Designing a minibinder against a bacterial YchJ-like protein

How can a small protein cover a cluster of aromatic side chains while also satisfying the acids and amides around it? That was the problem posed by this site on a YchJ-like middle NTF2-like domain-containing protein. Burying greasy surface is favorable, but burying a polar group without a partner carries a cost. All structures and binding outcomes here are computational predictions, with no affinity measurements behind them.

The target sequence: MQHCPCGSEQTFANCCEKYISGKESAPTAEILMRSRYSAYVTGNIDYIVATHHERDRDALEVNEIKTWSENSKWLGLKIVSTEKGGEKDTEGKVEFIANFDIAGSKQAHHEMSEFKKVDGKWYFVDGHQVHQSYTRNSPKLGRNDPCSCGSGKKFKKCCGA

The 89-residue starting binder: GLDFDIDDIDFDFNREDLNRLRDYARKILRERNDPKAIELAKKLLKKIEKFMKNPNRIMYSFGEQGMVKYYYFVLKKYLEEVEEEEEDD

Predicted starting complex, target first:
Amino acid sequence: MQHCPCGSEQTFANCCEKYISGKESAPTAEILMRSRYSAYVTGNIDYIVATHHERDRDALEVNEIKTWSENSKWLGLKIVSTEKGGEKDTEGKVEFIANFDIAGSKQAHHEMSEFKKVDGKWYFVDGHQVHQSYTRNSPKLGRNDPCSCGSGKKFKKCCGA
Amino acid sequence: GLDFDIDDIDFDFNREDLNRLRDYARKILRERNDPKAIELAKKLLKKIEKFMKNPNRIMYSFGEQGMVKYYYFVLKKYLEEVEEEEEDD
Repeated sequence: MQHCPCGSEQTFANCCEKYISGKESAPTAEILMRSRYSAYVTGNIDYIVATHHERDRDALEVNEIKTWSENSKWLGLKIVSTEKGGEKDTEGKVEFIANFDIAGSKQAHHEMSEFKKVDGKWYFVDGHQVHQSYTRNSPKLGRNDPCSCGSGKKFKKCCGA
Repeated sequence: GLDFDIDDIDFDFNREDLNRLRDYARKILRERNDPKAIELAKKLLKKIEKFMKNPNRIMYSFGEQGMVKYYYFVLKKYLEEVEEEEEDD
């Protein structure tokens, strides 16, 4: 049994595929985020374009996004939190961690994404990397600061993995 | 100098990181005549310069960062493989 790439424990067919194929529109910001991640995993860049807010849609470099998508090993998605973004909301934020491997280098991308509902459909608007989620008493560590566990490794390469 | 170890950088895409990536790409373009390395370095540089056109923006989305990371890590791995072949000769 193959689970949906988004980590929902449903099959792809029963979870994200119906949104990616256009049969249904994602009813919440979280579902849109999950389906966009699955679209990266499956290489469906048309869905990424179609669900991007129109303000910036024409600036998307589709062939480059497709190349990155197809040449990455996708390792998982974790939804960390949401702020609004429900079926009756018109704005929402989704905090997530996406893990992927490029040419043998493992990446963990931690982001707070912003979404808006326009004419009953959710669109991705913008995203902001989340740095301070792994600091203890100082809200912001430098990217090369040692991990607080005392291992001598960088935070993201140690306790933040 | 431009001799920092970029392999240990967590990319948060602030201005300092963008400068380091730009310098890396420019160094490759100055020092290499390998067409594949040149192509990858040009693509990396183009993405970085696009980001730097907005001096007030320091945060970038998953898709924006992913393409930069793609060109950087593919270029880096390619150059490591070329250097290993040169040592075997």

At the start, binder Phe62, in the third helix, sat among target Tyr40, Trp68, Trp74, Phe96, Ala98, Phe100 and His109. Binder Met67, Tyr70 and Phe73 extended the interface, and Lys47 paired with target Glu61 and Glu64. A script chose the edits, and each round was compared with the best design so far, called the reference.

Round 1. The binder loop edits D12Q and R57H left predicted binding unchanged. Asp12 had packed against and hydrogen-bonded to target His131, whereas Gln12 made a backbone hydrogen bond to target Gln129. Position 57 lost a faint contact with target Asp126. These changes may have balanced out, and the starting design remained the reference.

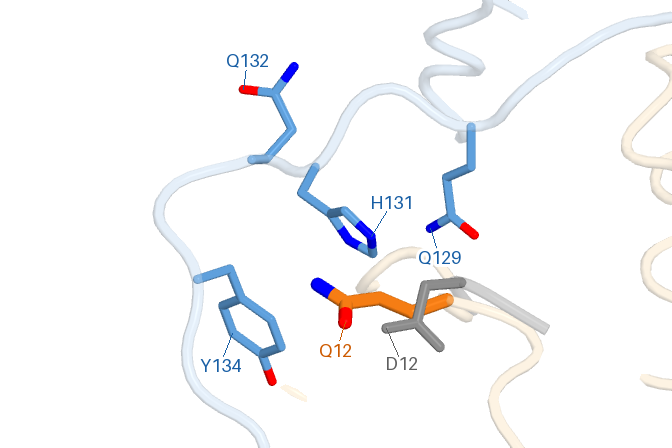
D12Q near target Gln129 and His131, with the old side chain gray, the new one orange and target residues blue. Dashes in these pictures mark polar contacts in a single prediction; the text counts only contacts that most of the models share.

Round 2. With S61Y and F73H, predicted affinity held level. Loop residue 61 moved from target Gly127 to His52 and Phe124. In the third helix, His73 kept the packing on target Ile102 and Ser105 and added hydrogen bonds to Ser105 and Gln107. This partly polar patch seemed to accept either ring, but neither edit was kept.

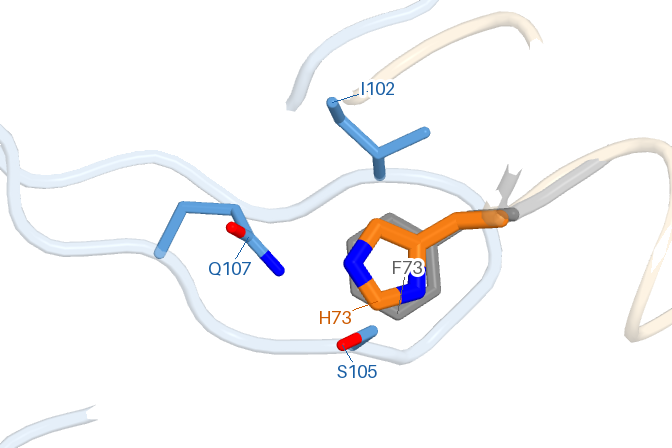
F73H beside target Ile102, Ser105 and Gln107.

Round 3. Y71F and F73D, both in the third helix, sharply reduced predicted binding and were discarded. No reliable binding arrangement emerged. Tyr71 had hydrogen-bonded to target Glu64, which phenylalanine cannot do, and aspartate put a charge where a ring had covered target Ile102. Either change could have contributed.

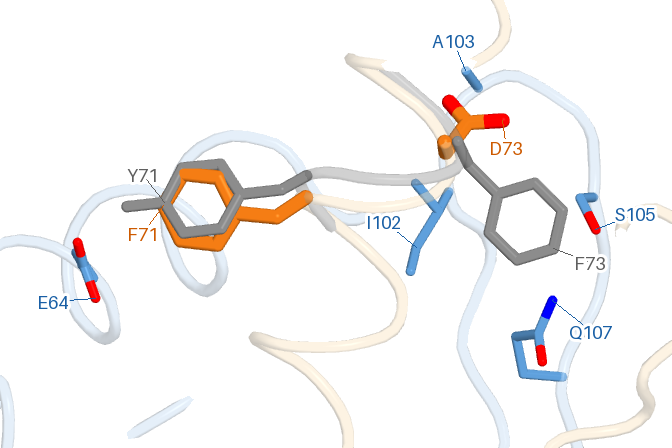
F73D and Y71F with target Glu64, Ile102, Ala103, Ser105 and Gln107.

Round 4. Predicted affinity decreased with F62W and Y71F, so the reference stood. Trp62 retained the contacts of Phe62 and also reached target Tyr37, while Phe71 still leaned on target Glu64 without the hydrogen bond. A crowded pocket or the missing hydroxyl might explain the decline.

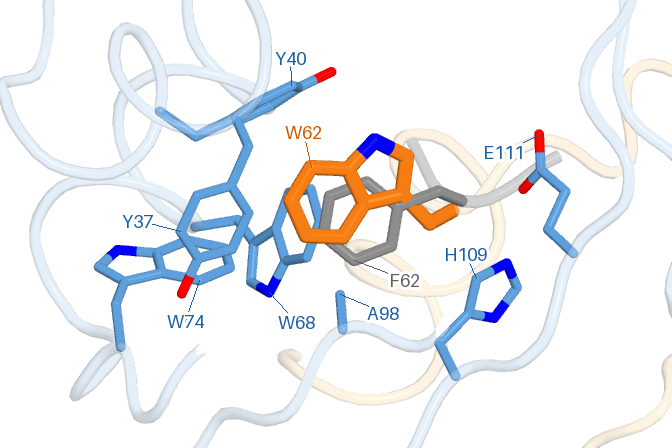
F62W among target Tyr37, Tyr40, Trp68, Trp74 and His109.

Round 5. The loop edits N14V and S61L reduced predicted binding and were dropped. Position 14 made no lasting contact before or after. Leu61 left the serine's place at target Gly127 for Tyr40, Trp74 and Phe96, while binder Phe62 lost Tyr40 and Phe96. The leucine apparently competed with its neighbor for the pocket.

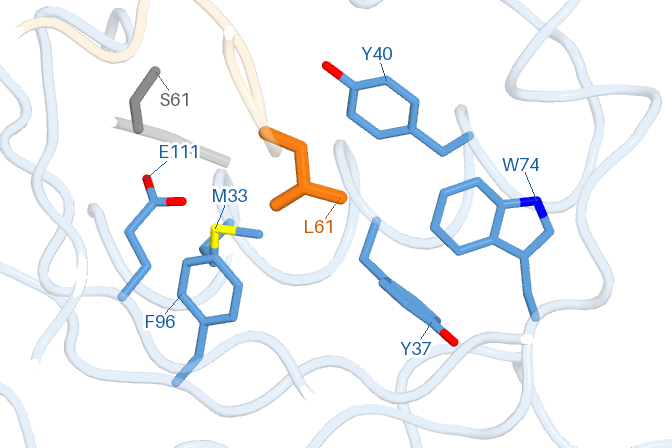
S61L near target Tyr40, Trp74 and Phe96.

Round 6. D12E and S61N improved predicted binding and gave a new reference. Glu12 only grazed the target, giving up the hydrogen bond to His131. Asn61 stayed on target Gly127, added packing on Phe124 and hydrogen-bonded to Asp126. A small amide plausibly suits this strand edge, although the edits were not tested apart.

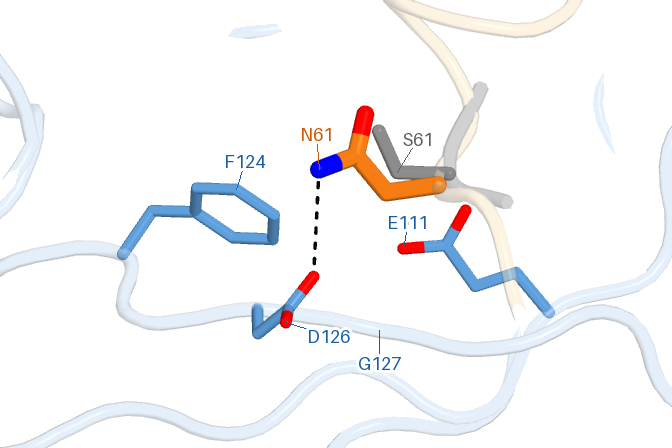
S61N with target Glu111, Phe124, Asp126 and Gly127.

Round 7. K69R, in the third helix, made no difference to predicted affinity and was not retained. Like lysine, arginine hydrogen-bonded to target Gln107, but its packing moved from that residue to Phe100. Either long, basic side chain seemed adequate.

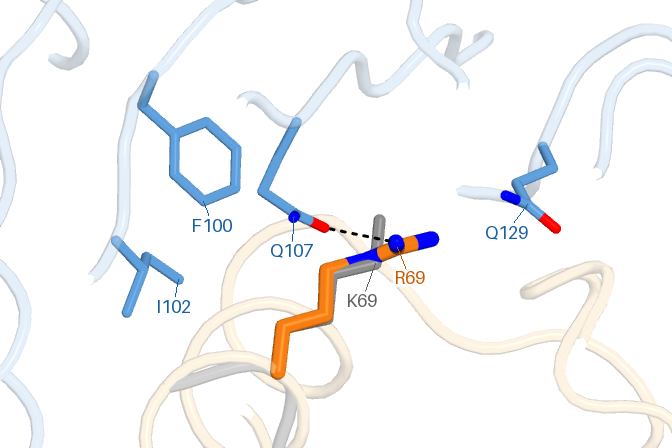
K69R near target Phe100, Ile102, Gln107 and Gln129.

Round 8. Predicted affinity increased with G63I and V74T, and both third-helix edits entered the reference. Gly63 had scarcely reached the target, whereas Ile63 packed against target Tyr40 and Ile65. Thr74, like the valine, merely brushed target Ile102 and Ala103. Filling a hydrophobic gap is the likelier explanation, though the pose also shifted and binder Asp10 met target Arg136.

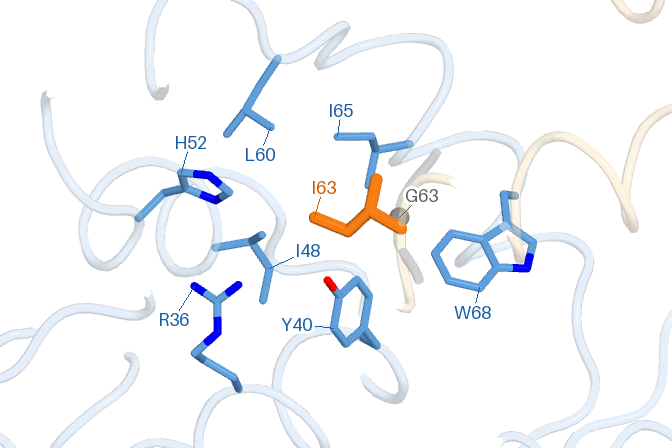
G63I among target Tyr40, Ile48, Leu60, Ile65 and Trp68.

Round 9. M67L alone improved predicted binding and was carried forward. This third-helix position touched target Glu64, Ile65 and Trp68 both before and after, so its partners do not explain the gain. The less flexible leucine may have fitted more snugly. As the pose adjusted, binder Tyr71 gained packing on target Glu64, and Asp10 left Arg136.

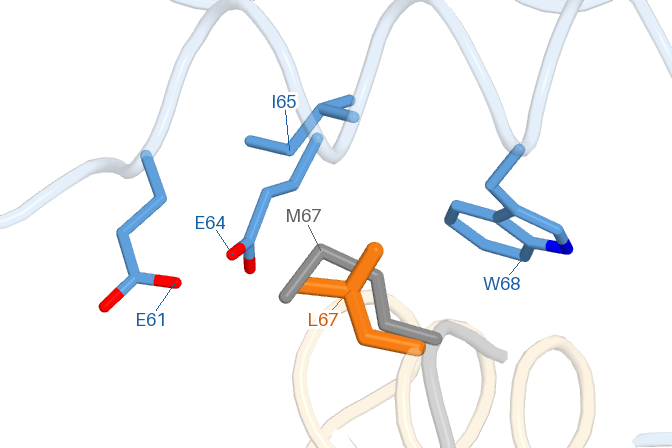
M67L against target Glu61, Glu64, Ile65 and Trp68.

Round 10. After D8E, predicted binding was much as before, and the reference stayed. Asp8, in the binder's opening loop, had only skimmed target Lys140. The longer acid found no stable partner, so little seemed to be at stake.

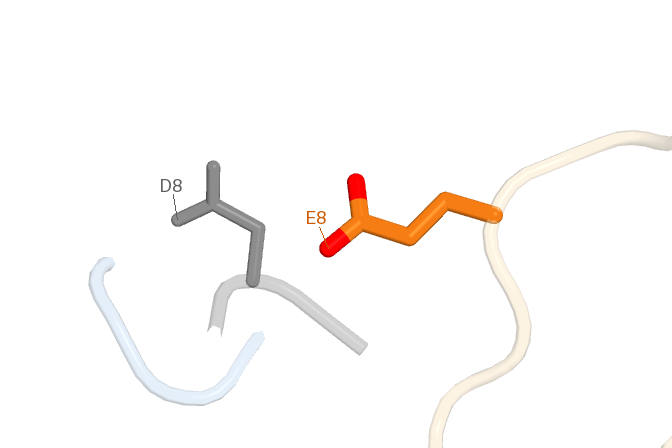
D8E, with no target residue close enough to be drawn.

Round 11. M59P with K69R left predicted affinity unchanged, and neither was adopted. Proline gave up the loop methionine's packing on target His128, while Arg69 preserved the contacts with target Gln107. A new salt bridge from binder Arg57 to target Asp126 may have offset the loss.

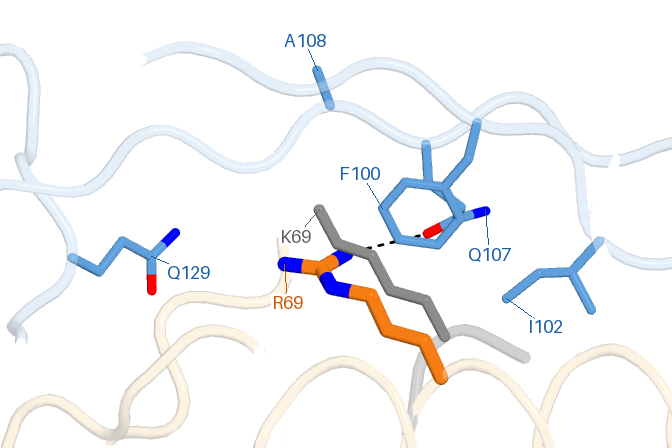
K69R beside target Phe100, Ile102, Gln107 and Ala108.

Round 12. N54D and K69R brought no change in predicted binding and were set aside. Loop position 54 had no regular partner in either form, and Arg69 again held target Gln107. Binder Lys47 lost its salt bridge to target Glu64 as Lys43 moved against that acid, suggesting some latitude there.

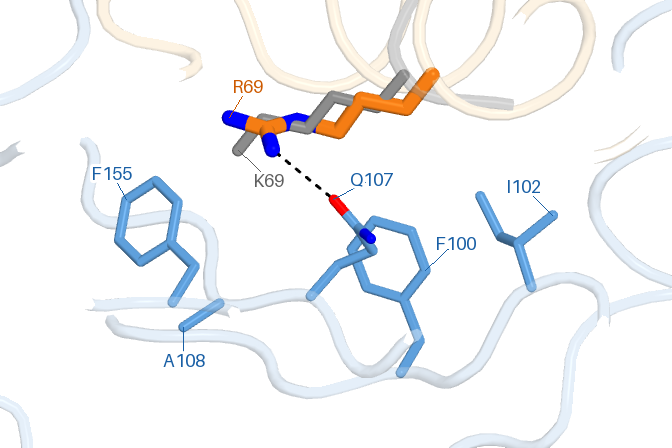
K69R with target Phe100, Ile102, Gln107 and Phe155.

Round 13. Predicted binding was reduced by M59P and Y60P, which were rejected. Position 59 moved from target His128 to Gln129, position 60 lost its light touch on that strand, and binder Asn61 came away from target Phe124. Since M59P was tolerated in round 11, the second proline, or the pair, probably constrained the loop unfavorably.

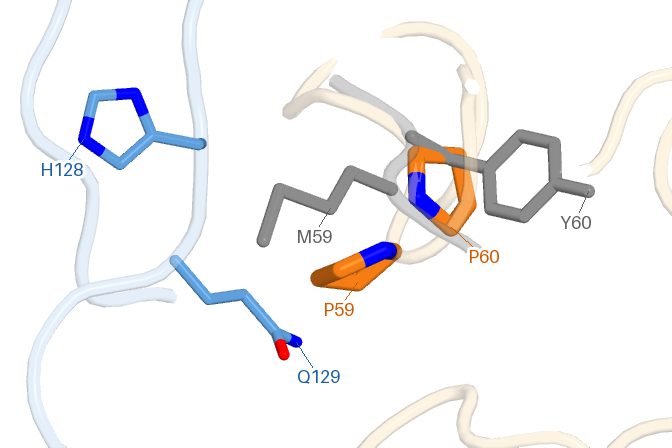
M59P and Y60P near target His128 and Gln129.

Round 14. K43H, in the second helix, left predicted affinity where it was. The lysine had no consistent partner in the reference, and histidine hydrogen-bonded to target Glu64. That bond may have gained little over hydrogen bonding to water, and the edit was not kept.

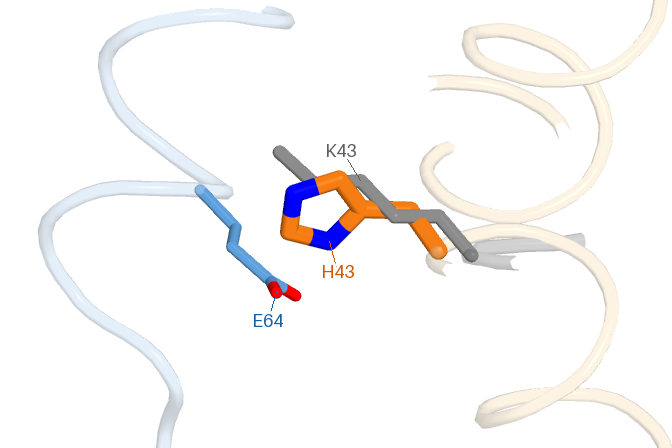
K43H beside target Glu64.

Round 15. Predicted binding was unchanged by D17S, and the reference stood. Neither side chain at this first-helix position engaged the target persistently, which probably made the lost charge unimportant.

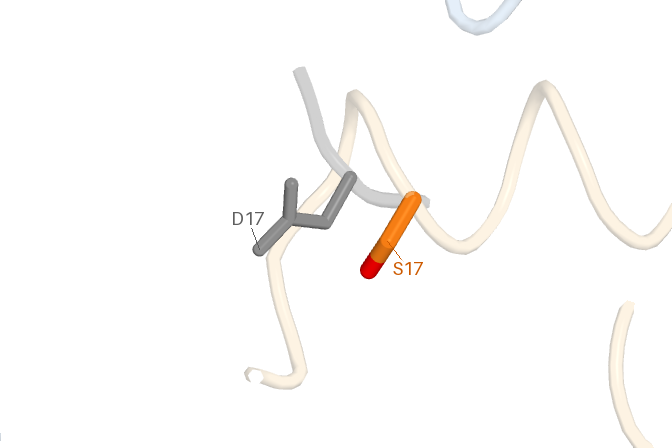
D17S, with no target residue near enough to show.

Round 16. D7E had no appreciable effect on predicted affinity and was left out. Asp7 had made glancing contact with target Lys140, and Glu7 made no sustained contact. This part of the loop again appeared peripheral.

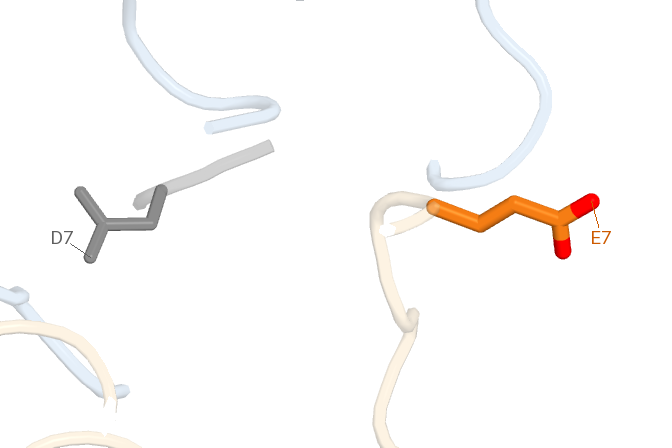
D7E, with no target residue within drawing distance.

Round 17. With I63F, predicted affinity decreased steeply, so the isoleucine stayed. The ring kept target Ile65 but left Tyr40 for His52, Leu60 and Trp68, while binder Leu67 lost its own contact with Trp68. Despite having more partners, phenylalanine was apparently too bulky to share this space.

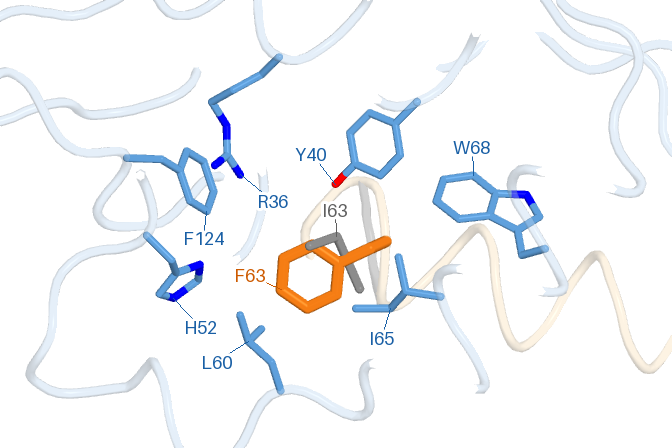
I63F among target Tyr40, His52, Leu60, Ile65 and Trp68.

The best design overall came from round 9 and carried D12E, S61N, G63I, M67L and V74T. Its predicted binding was greatly improved over the start, with a confidently modelled interface.

Its sequence: GLDFDIDDIDFEFNREDLNRLRDYARKILRERNDPKAIELAKKLLKKIEKFMKNPNRIMYNFIEQGLVKYYYFTLKKYLEEVEEEEEDD

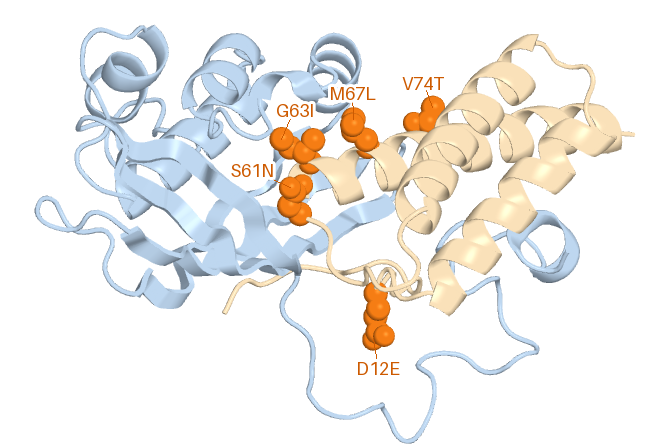
The final complex, with the target pale blue, the binder pale orange and side chains that differ from the start as orange spheres.

What does this target want? The predictions favor a hydrophobic core on the binder's third helix: phenylalanine at 62 in the aromatic pocket, isoleucine at 63 against target Tyr40 and Ile65, and leucine at 67 against Trp68. Around it, the preferred binder has a small amide at 61 for target Asp126, tyrosine at 70 on Trp68 and Ile102, tyrosine at 71 for Glu64, and a ring at 73 over Ile102. Binder Gln65 meets target Gln129, Lys47 faces the target's glutamates, and either lysine or arginine at 69 serves Gln107.

The predictions argue most directly against phenylalanine at binder position 63. From paired edits, they also caution against leucine at 61, consecutive prolines at 59 and 60, and removing the Tyr71 hydroxyl alongside tryptophan at 62 or aspartate at 73. They favor side chains that fill gaps without displacing their neighbors.